Let me begin with one residue, Asp226. It sits in a loop of the target, with Asp228 just beyond it and Glu222 and Glu225 on a neighboring helical stretch, so this corner of the surface is rich in negative charge. A little way off the character changes: Ser23 and Ile24 lie on a strand and offer a small, partly greasy patch.

The target is the ATP-binding protein of an energy-coupling factor transport system from Staphylococcaceae, part of a machine that uses ATP to power nutrient uptake. Its sequence is: MILLKNISYKYSQSSRYALNHISIDFKKSEFVSIIGHNGSGKSTLVKIIMGILTPTEGEVYIDGEKVTEENYQTIRDKFSIVFQNPDNQFVGATVEDDVAFGLENRGVPHETMKEKVELALKEVGMWEFRTHEPHRLSGGQKQRVAIAGALVTNPDVLIMDESTSMLDPIGRRDILSLLKEIHKKRDTTIIYITHDLTEIEDSDYAYVMNKGEIASEGKVYEIYEDTDVLKESNLVLPFNIELSEALMQGEYMSYEELVKRL

The binder was a nanobody, numbered sequentially along its chain. It started as: QVQLVESGGGLVQPGGSLRLSCVASGFTVSDYTMNWFRQAPGKEREFVAGVTRGLGNTYYADSVKGRFTVSRDDAKNTVYLQMNSLKPEDTGVYYCKRRESSSGPPLWGQGTQVTVSS

Backbone model:
Amino acid sequence: MILLKNISYKYSQSSRYALNHISIDFKKSEFVSIIGHNGSGKSTLVKIIMGILTPTEGEVYIDGEKVTEENYQTIRDKFSIVFQNPDNQFVGATVEDDVAFGLENRGVPHETMKEKVELALKEVGMWEFRTHEPHRLSGGQKQRVAIAGALVTNPDVLIMDESTSMLDPIGRRDILSLLKEIHKKRDTTIIYITHDLTEIEDSDYAYVMNKGEIASEGKVYEIYEDTDVLKESNLVLPFNIELSEALMQGEYMSYEELVKRL
Amino acid sequence: QVQLVESGGGLVQPGGSLRLSCVASGFTVSDYTMNWFRQAPGKEREFVAGVTRGLGNTYYADSVKGRFTVSRDDAKNTVYLQMNSLKPEDTGVYYCKRRESSSGPPLWGQGTQVTVSS
Repeated sequence: MILLKNISYKYSQSSRYALNHISIDFKKSEFVSIIGHNGSGKSTLVKIIMGILTPTEGEVYIDGEKVTEENYQTIRDKFSIVFQNPDNQFVGATVEDDVAFGLENRGVPHETMKEKVELALKEVGMWEFRTHEPHRLSGGQKQRVAIAGALVTNPDVLIMDESTSMLDPIGRRDILSLLKEIHKKRDTTIIYITHDLTEIEDSDYAYVMNKGEIASEGKVYEIYEDTDVLKESNLVLPFNIELSEALMQGEYMSYEELVKRL
Repeated sequence: QVQLVESGGGLVQPGGSLRLSCVASGFTVSDYTMNWFRQAPGKEREFVAGVTRGLGNTYYADSVKGRFTVSRDDAKNTVYLQMNSLKPEDTGVYYCKRRESSSGPPLWGQGTQVTVSS
């Protein structure tokens, strides 16, 4: 789907590389998480994936085709992104107007637009709120609307760029559950970007970023067992993993499994 | 038989260079994340550098970044650690480790001694 080959990037005026020899193969229809702190290079990586930035070194391939200035616009049409701040993403006067905005420039007939908006809002559980103004919604409801607006164009890739970081823990869990259900029903590749290791449990694959490098990668349990690298990357281990280390000498165990052994 | 054998350690002066080798037997090295660790006398074992499975992303501890380079030669089934600008604090036993994965359990080599001294 998306292949990053030996990507490095250095901002002008900077003496340091924001990305340093990154190679990633995002496969079709996968739920992939990218974990790291601010300054790890996550935001620069997103911009490289979307074609907004040209790598200083290395190459980007989308469906086997090298990304160039000639195909830049076509590539951006394959992506949708949901940003961190729910308040900064609303452009419509109402929920339904905001979701419709994603379709406005695509020559979609008015009746078809209404049908697509209805389906998208029902998918995220916000249809009954379709006439509400943004200020009447919770942060979690705003992110559900943002997801509907991102999906209404039927993208190949959905990027969730720290989209739960401003939500309370219940709201984060609700959005992650929604994304899991969307992923089951669609062929859309999901790239989920977070600084919180508790949010990756349902991912198919994960990458840990630190200081412009890939510090670790693998299936989620392989990431959790890579404790020395996680510590070096200043990431907080989930409680069930910390307890498993103390009791079971570093063996990964789900919360349910751990309770059974106590 | 499945094993890792490190070599290339020795005595070197400050500012010198060494190249460590980790030869893998009984498994394909590119199917696993491979890490280098070191242990100085009286200290805990610490992470030095690693190369991830598949595409081979590299990662370095802050203390060695810019001086050390990890690499993997798939044809030779070997992981290398090129150590440049060596300092006395780099002294220790260097271990190659295969990370646990769905393909197999963790595996450690026997270690190779690196001594940086005038």

In that starting model, the binder's Arg99, in CDR3, paired with Asp226, while Arg53, in CDR2, paired with Glu222. Also in CDR2, Thr52 bonded to Glu217 and Leu55 rested against Ser23 and Ile24. Nothing here was measured in a lab: the structures were predicted, and each effect was called from the prediction model's own confidence in the interface.

The first variant was N35R, in CDR1. Where this edit was made, the binder's predicted affinity climbed. Asn35 had only grazed Asp226. Arg35 formed salt bridges with Asp226 and Asp228, and its side chain hydrogen-bonded to the backbone of Ala215. A positive charge facing two acids probably explains the gain. N35R was carried forward as the current lead.

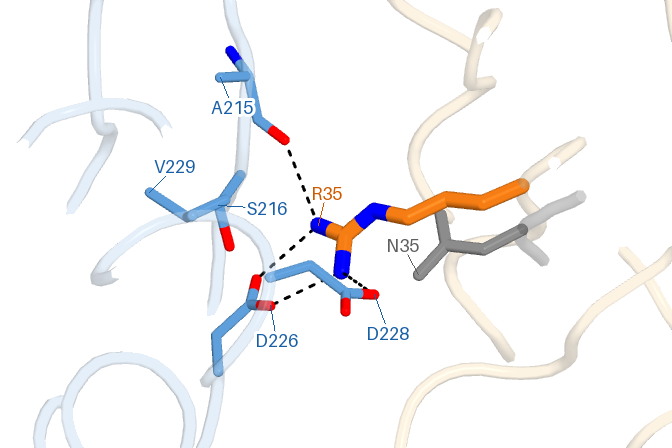
Close-up of N35R, with the old side chain in gray, the new one in orange, and target residues Ala215, Ser216, Asp226, Asp228 and Val229 in blue. The close-ups each come from a single predicted structure, whose polar contacts are dashed; the description keeps to bonds found in a majority of the models.

Next came Y59L/S101P, one edit in CDR2 and one in CDR3. Predicted binding was far worse than that of the current lead. Tyr59 had touched Glu213 and Ala215; Leu59 kept only Ala215. Pro101 did reach Glu222, but the neighboring Tyr60 lost its backbone hydrogen bond to Glu213. Proline stiffens a chain, which may have hurt the loop, though the pair can't be separated. The lead stayed put.

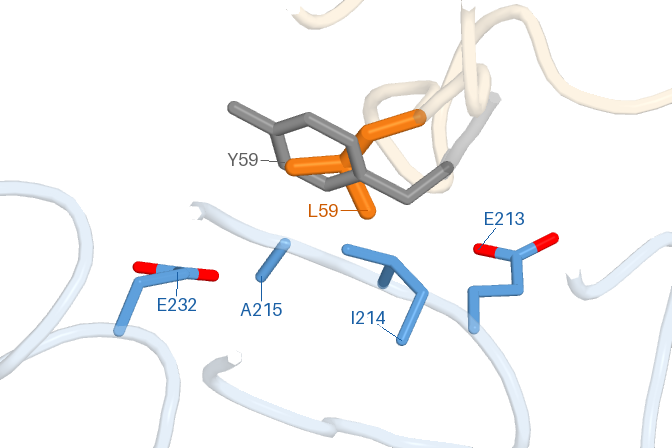
Close-up of Y59L, with target residues Glu213, Ile214, Ala215 and Glu232.

R35N/L55R followed, returning position 35 to asparagine and placing an arginine in CDR2. As a variant of the current lead, it was predicted to be a much weaker binder of the target. Before, Arg35 had its two salt bridges and Leu55 lay on Ser23 and Ile24. Afterward, the model could not place either new side chain reliably. Losing the positive charge at 35 may have contributed, but the two edits were made together. Neither was kept.

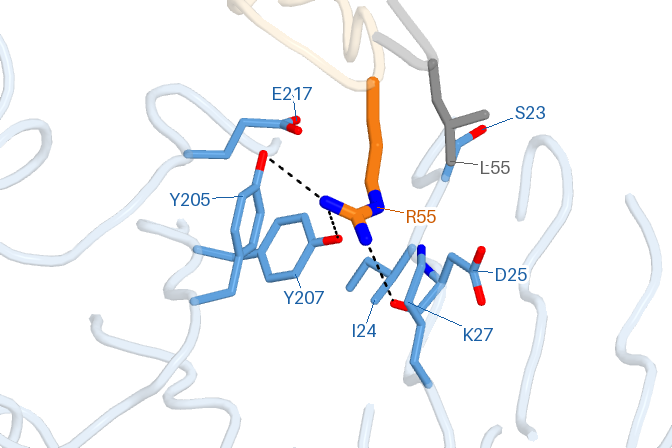
Close-up of L55R, with target residues Ser23, Ile24, Asp25, Lys27, Tyr205, Tyr207 and Glu217.

Then E100Y, in CDR3. The binding outlook was likely positive, by the model's reckoning. Glu100 had sat near Asp226 and Asp228, negative beside negative. Tyr100 instead lay against Glu222 and Glu225, and the backbone of Ser102 gained a hydrogen bond to Glu222. Relief from like-charge repulsion is the simplest reading. E100Y joined N35R in the current lead.

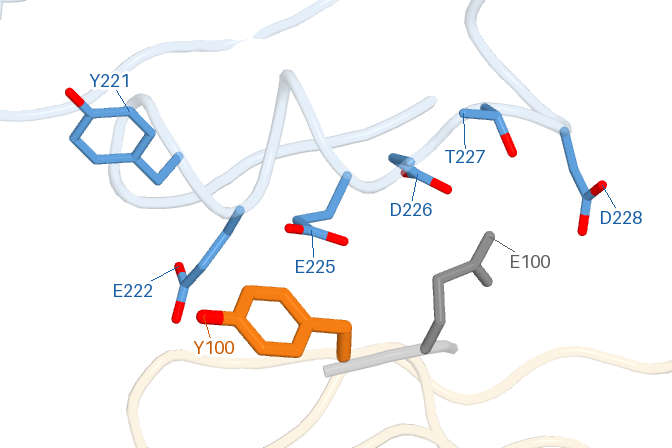
Close-up of E100Y, with target residues Tyr221, Glu222, Glu225, Asp226, Thr227 and Asp228.

T52R/K97R put arginines in CDR2 and CDR3. In silico, the variant's affinity declined sharply relative to the current lead. Thr52 had hydrogen-bonded to Glu217, and Lys97 had formed a salt bridge with Asp228. Neither arginine settled into a trustworthy position, so the contacts don't explain the drop or say which edit mattered more. The lead was unchanged.

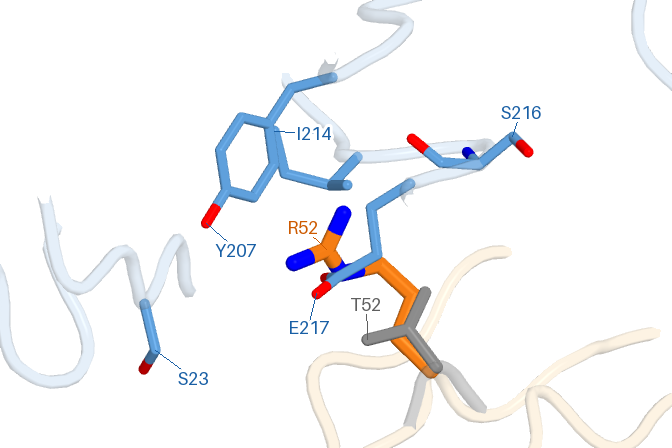
Close-up of T52R, with the variant laid onto the earlier design's pose and target residues Ser23, Tyr207, Ile214, Ser216 and Glu217.

L55I was a subtle edit in CDR2, swapping one greasy side chain for another of the same size. My guess, going by the model, was that it weakens binding. Leu55 had touched both Ser23 and Ile24; Ile55 kept only Ser23, and Phe37, in the framework, let go of Asp228. The different branching probably fit the patch less well. Leu55 remained.

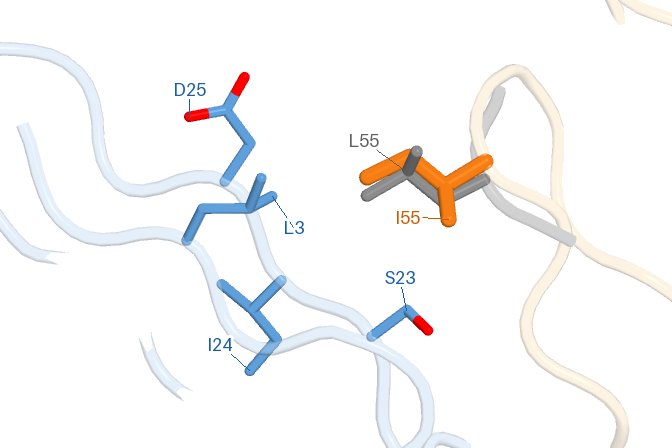
Close-up of L55I, with target residues Leu3, Ser23, Ile24 and Asp25.

K97H, in CDR3, came next. Where this edit was made, the binder's predicted affinity slipped a long way. Lys97 had held a salt bridge with Asp228, while His97 held no steady contact. Arg35 also lost its bond to the backbone of Ala215, and Tyr59 its bond to Asn210. Histidine is mostly uncharged at neutral pH, so it was probably a poor stand-in for lysine here. The lead kept Lys97.

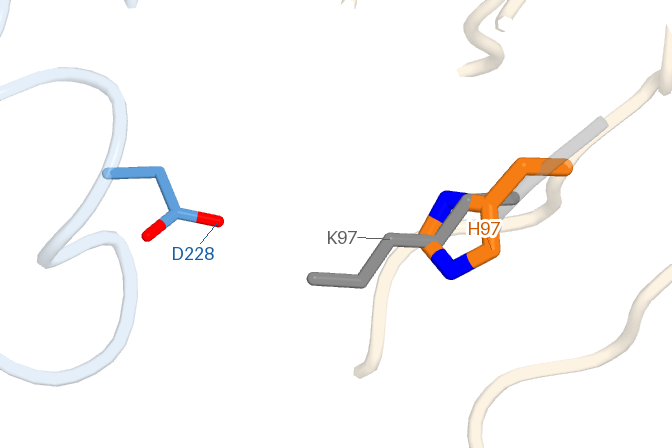
Close-up of K97H, with target residue Asp228.

R35I/L55W changed CDR1 and CDR2 at once. Predicted binding was far worse than that of the current lead. Arg35 had paired with Asp226 and bonded to the Ala215 backbone; Ile35 merely brushed Asp226. Trp55 traded Ile24 for Leu3 while keeping Ser23. An uncharged side chain at 35 can't answer the acids, which likely cost something, but the tryptophan's share is unknown. Both edits were dropped.

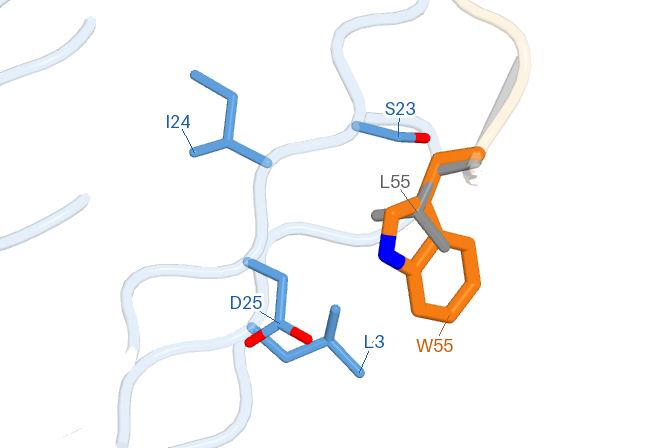
Close-up of L55W, with target residues Leu3, Ser23, Ile24 and Asp25.

K97V/Y100F altered two CDR3 positions. As a variant of the current lead, it was predicted to be a weaker binder of the target. Val97 lost the salt bridge with Asp228. Phe100 stayed on Glu225 but exchanged Glu222 for Tyr221. Valine carries no charge, a likely part of the loss; whether the missing tyrosine hydroxyl mattered can't be told from this pair. The lead stood.

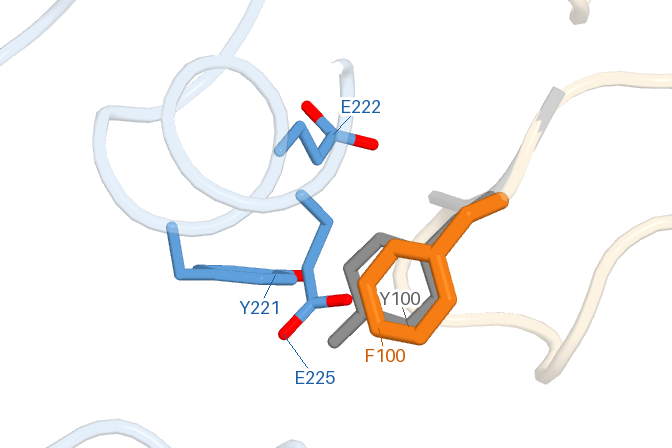
Close-up of Y100F, with target residues Tyr221, Glu222 and Glu225.

Y59N/S102I paired a CDR2 edit with one in CDR3. The binding outlook was likely positive, again as a prediction. Tyr59 had touched Asn210, Glu213, Ala215 and Glu232; the smaller Asn59 kept Glu213 and Ala215. Ile102 retained the backbone hydrogen bond to Glu222 and added side-chain contact with it, in place of serine's own hydrogen bond. The contacts don't clearly explain the gain, and neither edit can claim it. Both were carried into the current lead.

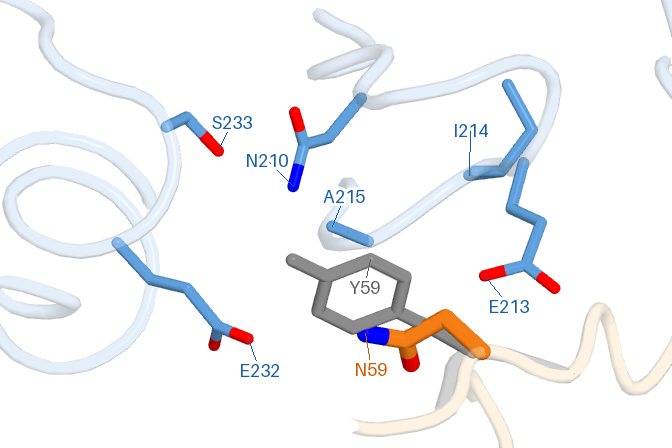
Close-up of Y59N, with target residues Asn210, Glu213, Ile214, Ala215, Glu232 and Ser233.

T52A trimmed a CDR2 side chain. In silico, the variant's affinity declined relative to the current lead. Thr52 had both touched Glu217 and hydrogen-bonded to it; Ala52 only touched it. Asn57 picked up a hydrogen bond to the same glutamate, apparently without making up the difference. The lost hydroxyl is the likely reason. Thr52 stayed.

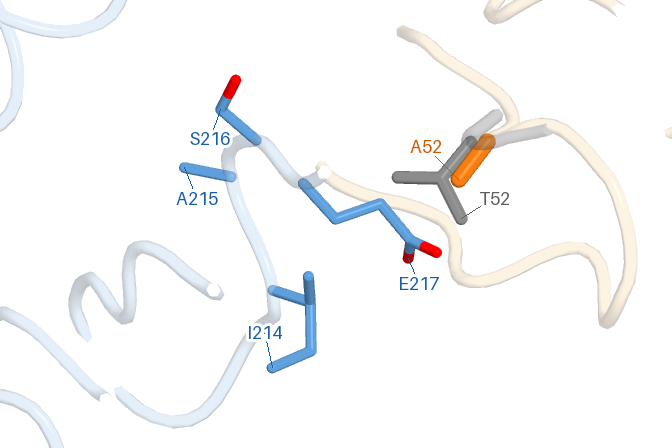
Close-up of T52A, with target residues Ile214, Ala215, Ser216 and Glu217.

K97N returned to CDR3. My guess, from the model, was that it weakens binding. The salt bridge from Lys97 to Asp228 disappeared, and Asn97 made no lasting contact of its own. Asparagine is polar but uncharged, so it probably could not replace lysine's pull on the aspartate. The lead was unchanged.

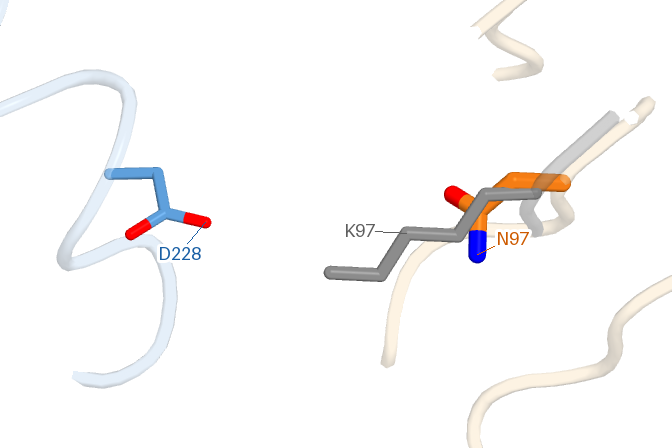
Close-up of K97N, with target residue Asp228.

N57H/Y100F combined CDR2 and CDR3. Where these edits were made, the binder's predicted affinity slipped a long way. Yet His57 kept asparagine's contacts, including the side-chain hydrogen bond to the backbone of Ser23, and Phe100 still covered Glu222 and Glu225 while adding Tyr221. Nearby, Arg53 lost its bond to Tyr205 and Leu55 its contact with Ile24. The bulkier histidine may have disturbed those neighbors, but that is tentative. Neither edit was adopted.

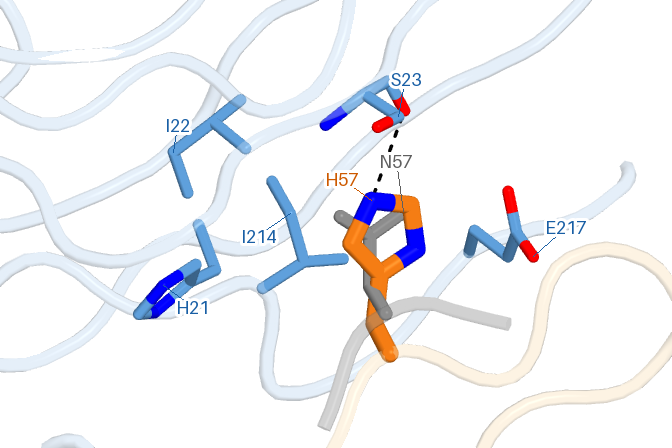
Close-up of N57H, with target residues His21, Ile22, Ser23, Ile214 and Glu217.

T52Q/N59E changed two CDR2 positions. Predicted binding was worse than that of the current lead. Gln52 actually reached further than threonine, its side chain bonding to the backbone of Ile214, Ala215 and Glu217. Glu59 kept its neighbors but placed a negative charge near Glu213. That repulsion is a plausible cost, though the pair leaves it unproven. Thr52 and Asn59 remained.

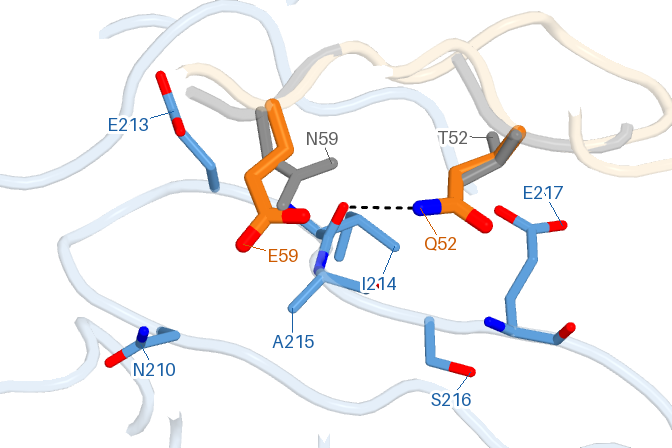
Close-up of T52Q and N59E, with target residues Asn210, Glu213, Ile214, Ala215, Ser216 and Glu217.

L55R was now tried by itself. As a variant of the current lead, it was predicted to be a much weaker binder of the target. Arg55 won a salt bridge with Asp25 and still touched Ser23, but gave up Ile24. Arg99 also lost its hydrogen bonds to Ser216 and the Glu217 backbone. Swapping a greasy side chain for a charged one beside Ile24 probably cost more than the new salt bridge returned. Leu55 held its place.

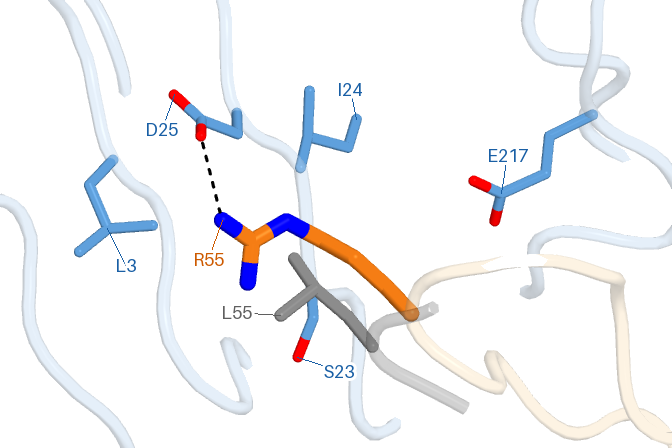
Close-up of L55R, with target residues Leu3, Ser23, Ile24, Asp25 and Glu217.

R35D reversed the charge in CDR1. The binding outlook was likely negative, and strongly so in the model. Arg35's salt bridge with Asp226 and its bond to the Ala215 backbone both vanished, and Asp35 found no steady partner. A negative side chain facing a negative patch is the likely culprit. Arg35 was retained.

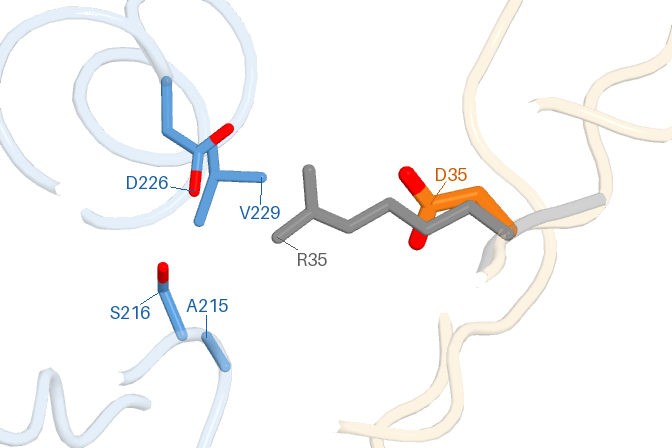
Close-up of R35D, with target residues Ala215, Ser216, Asp226 and Val229.

N59Y/S101G restored tyrosine in CDR2 and put glycine in CDR3. In silico, the variant's affinity declined sharply relative to the current lead. Tyr59 regained Asn210 and added Val229, but Gly101 lost serine's hydrogen bond to Glu222, and Ile102 lost its backbone bond to the same residue. Glycine's flexibility may have loosened the loop, though the tyrosine can't be cleared of blame. Neither edit was kept.

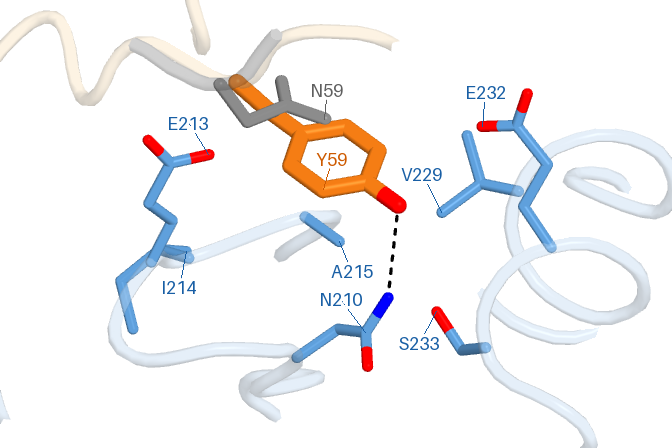
Close-up of N59Y, with target residues Asn210, Glu213, Ile214, Ala215, Val229, Glu232 and Ser233.

The best design overall therefore carried N35R, Y59N, E100Y and S102I, and was predicted to bind far better than the starting nanobody. Its sequence is: QVQLVESGGGLVQPGGSLRLSCVASGFTVSDYTMRWFRQAPGKEREFVAGVTRGLGNTNYADSVKGRFTVSRDDAKNTVYLQMNSLKPEDTGVYYCKRRYSISGPPLWGQGTQVTVSS

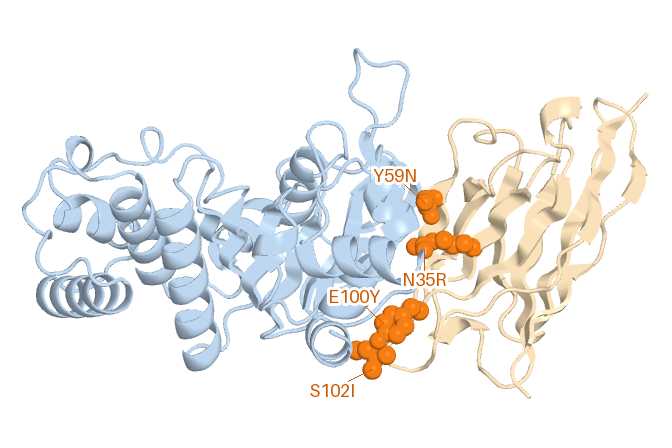
The whole final complex, with the target in pale blue, the binder in pale orange, and the side chains that differ from the start as orange spheres.

So what does this target seem to want? Above all, the predictions favor positive charge facing its acids: arginine at 35 for Asp226, and lysine at 97 for Asp228. Neutral or negative replacements at 35 did poorly, as did every replacement tried at 97, though arginine there was tested only alongside T52R. Arg53 and Arg99 also pair with acids in the final model, but were never changed themselves.

At 55, the predictions favor leucine against Ser23 and Ile24; isoleucine was worse, and arginine much worse. At 52, threonine's small hydroxyl suits Glu217, and removing it was costly.

At 100, an uncharged aromatic looks better than glutamate. Tyrosine is the supported choice, since phenylalanine was tried only in pairs that lost. Asn59 and Ile102 arrived together, so keep both, with the credit left open. Asn57 and Ser101 also seem worth keeping, on evidence from paired edits alone.

What to avoid is negative charge facing the acidic patch, and charge in place of leucine on the greasy one. A new contact, even a salt bridge, is no guarantee of a better predicted binder if it unsettles its neighbors.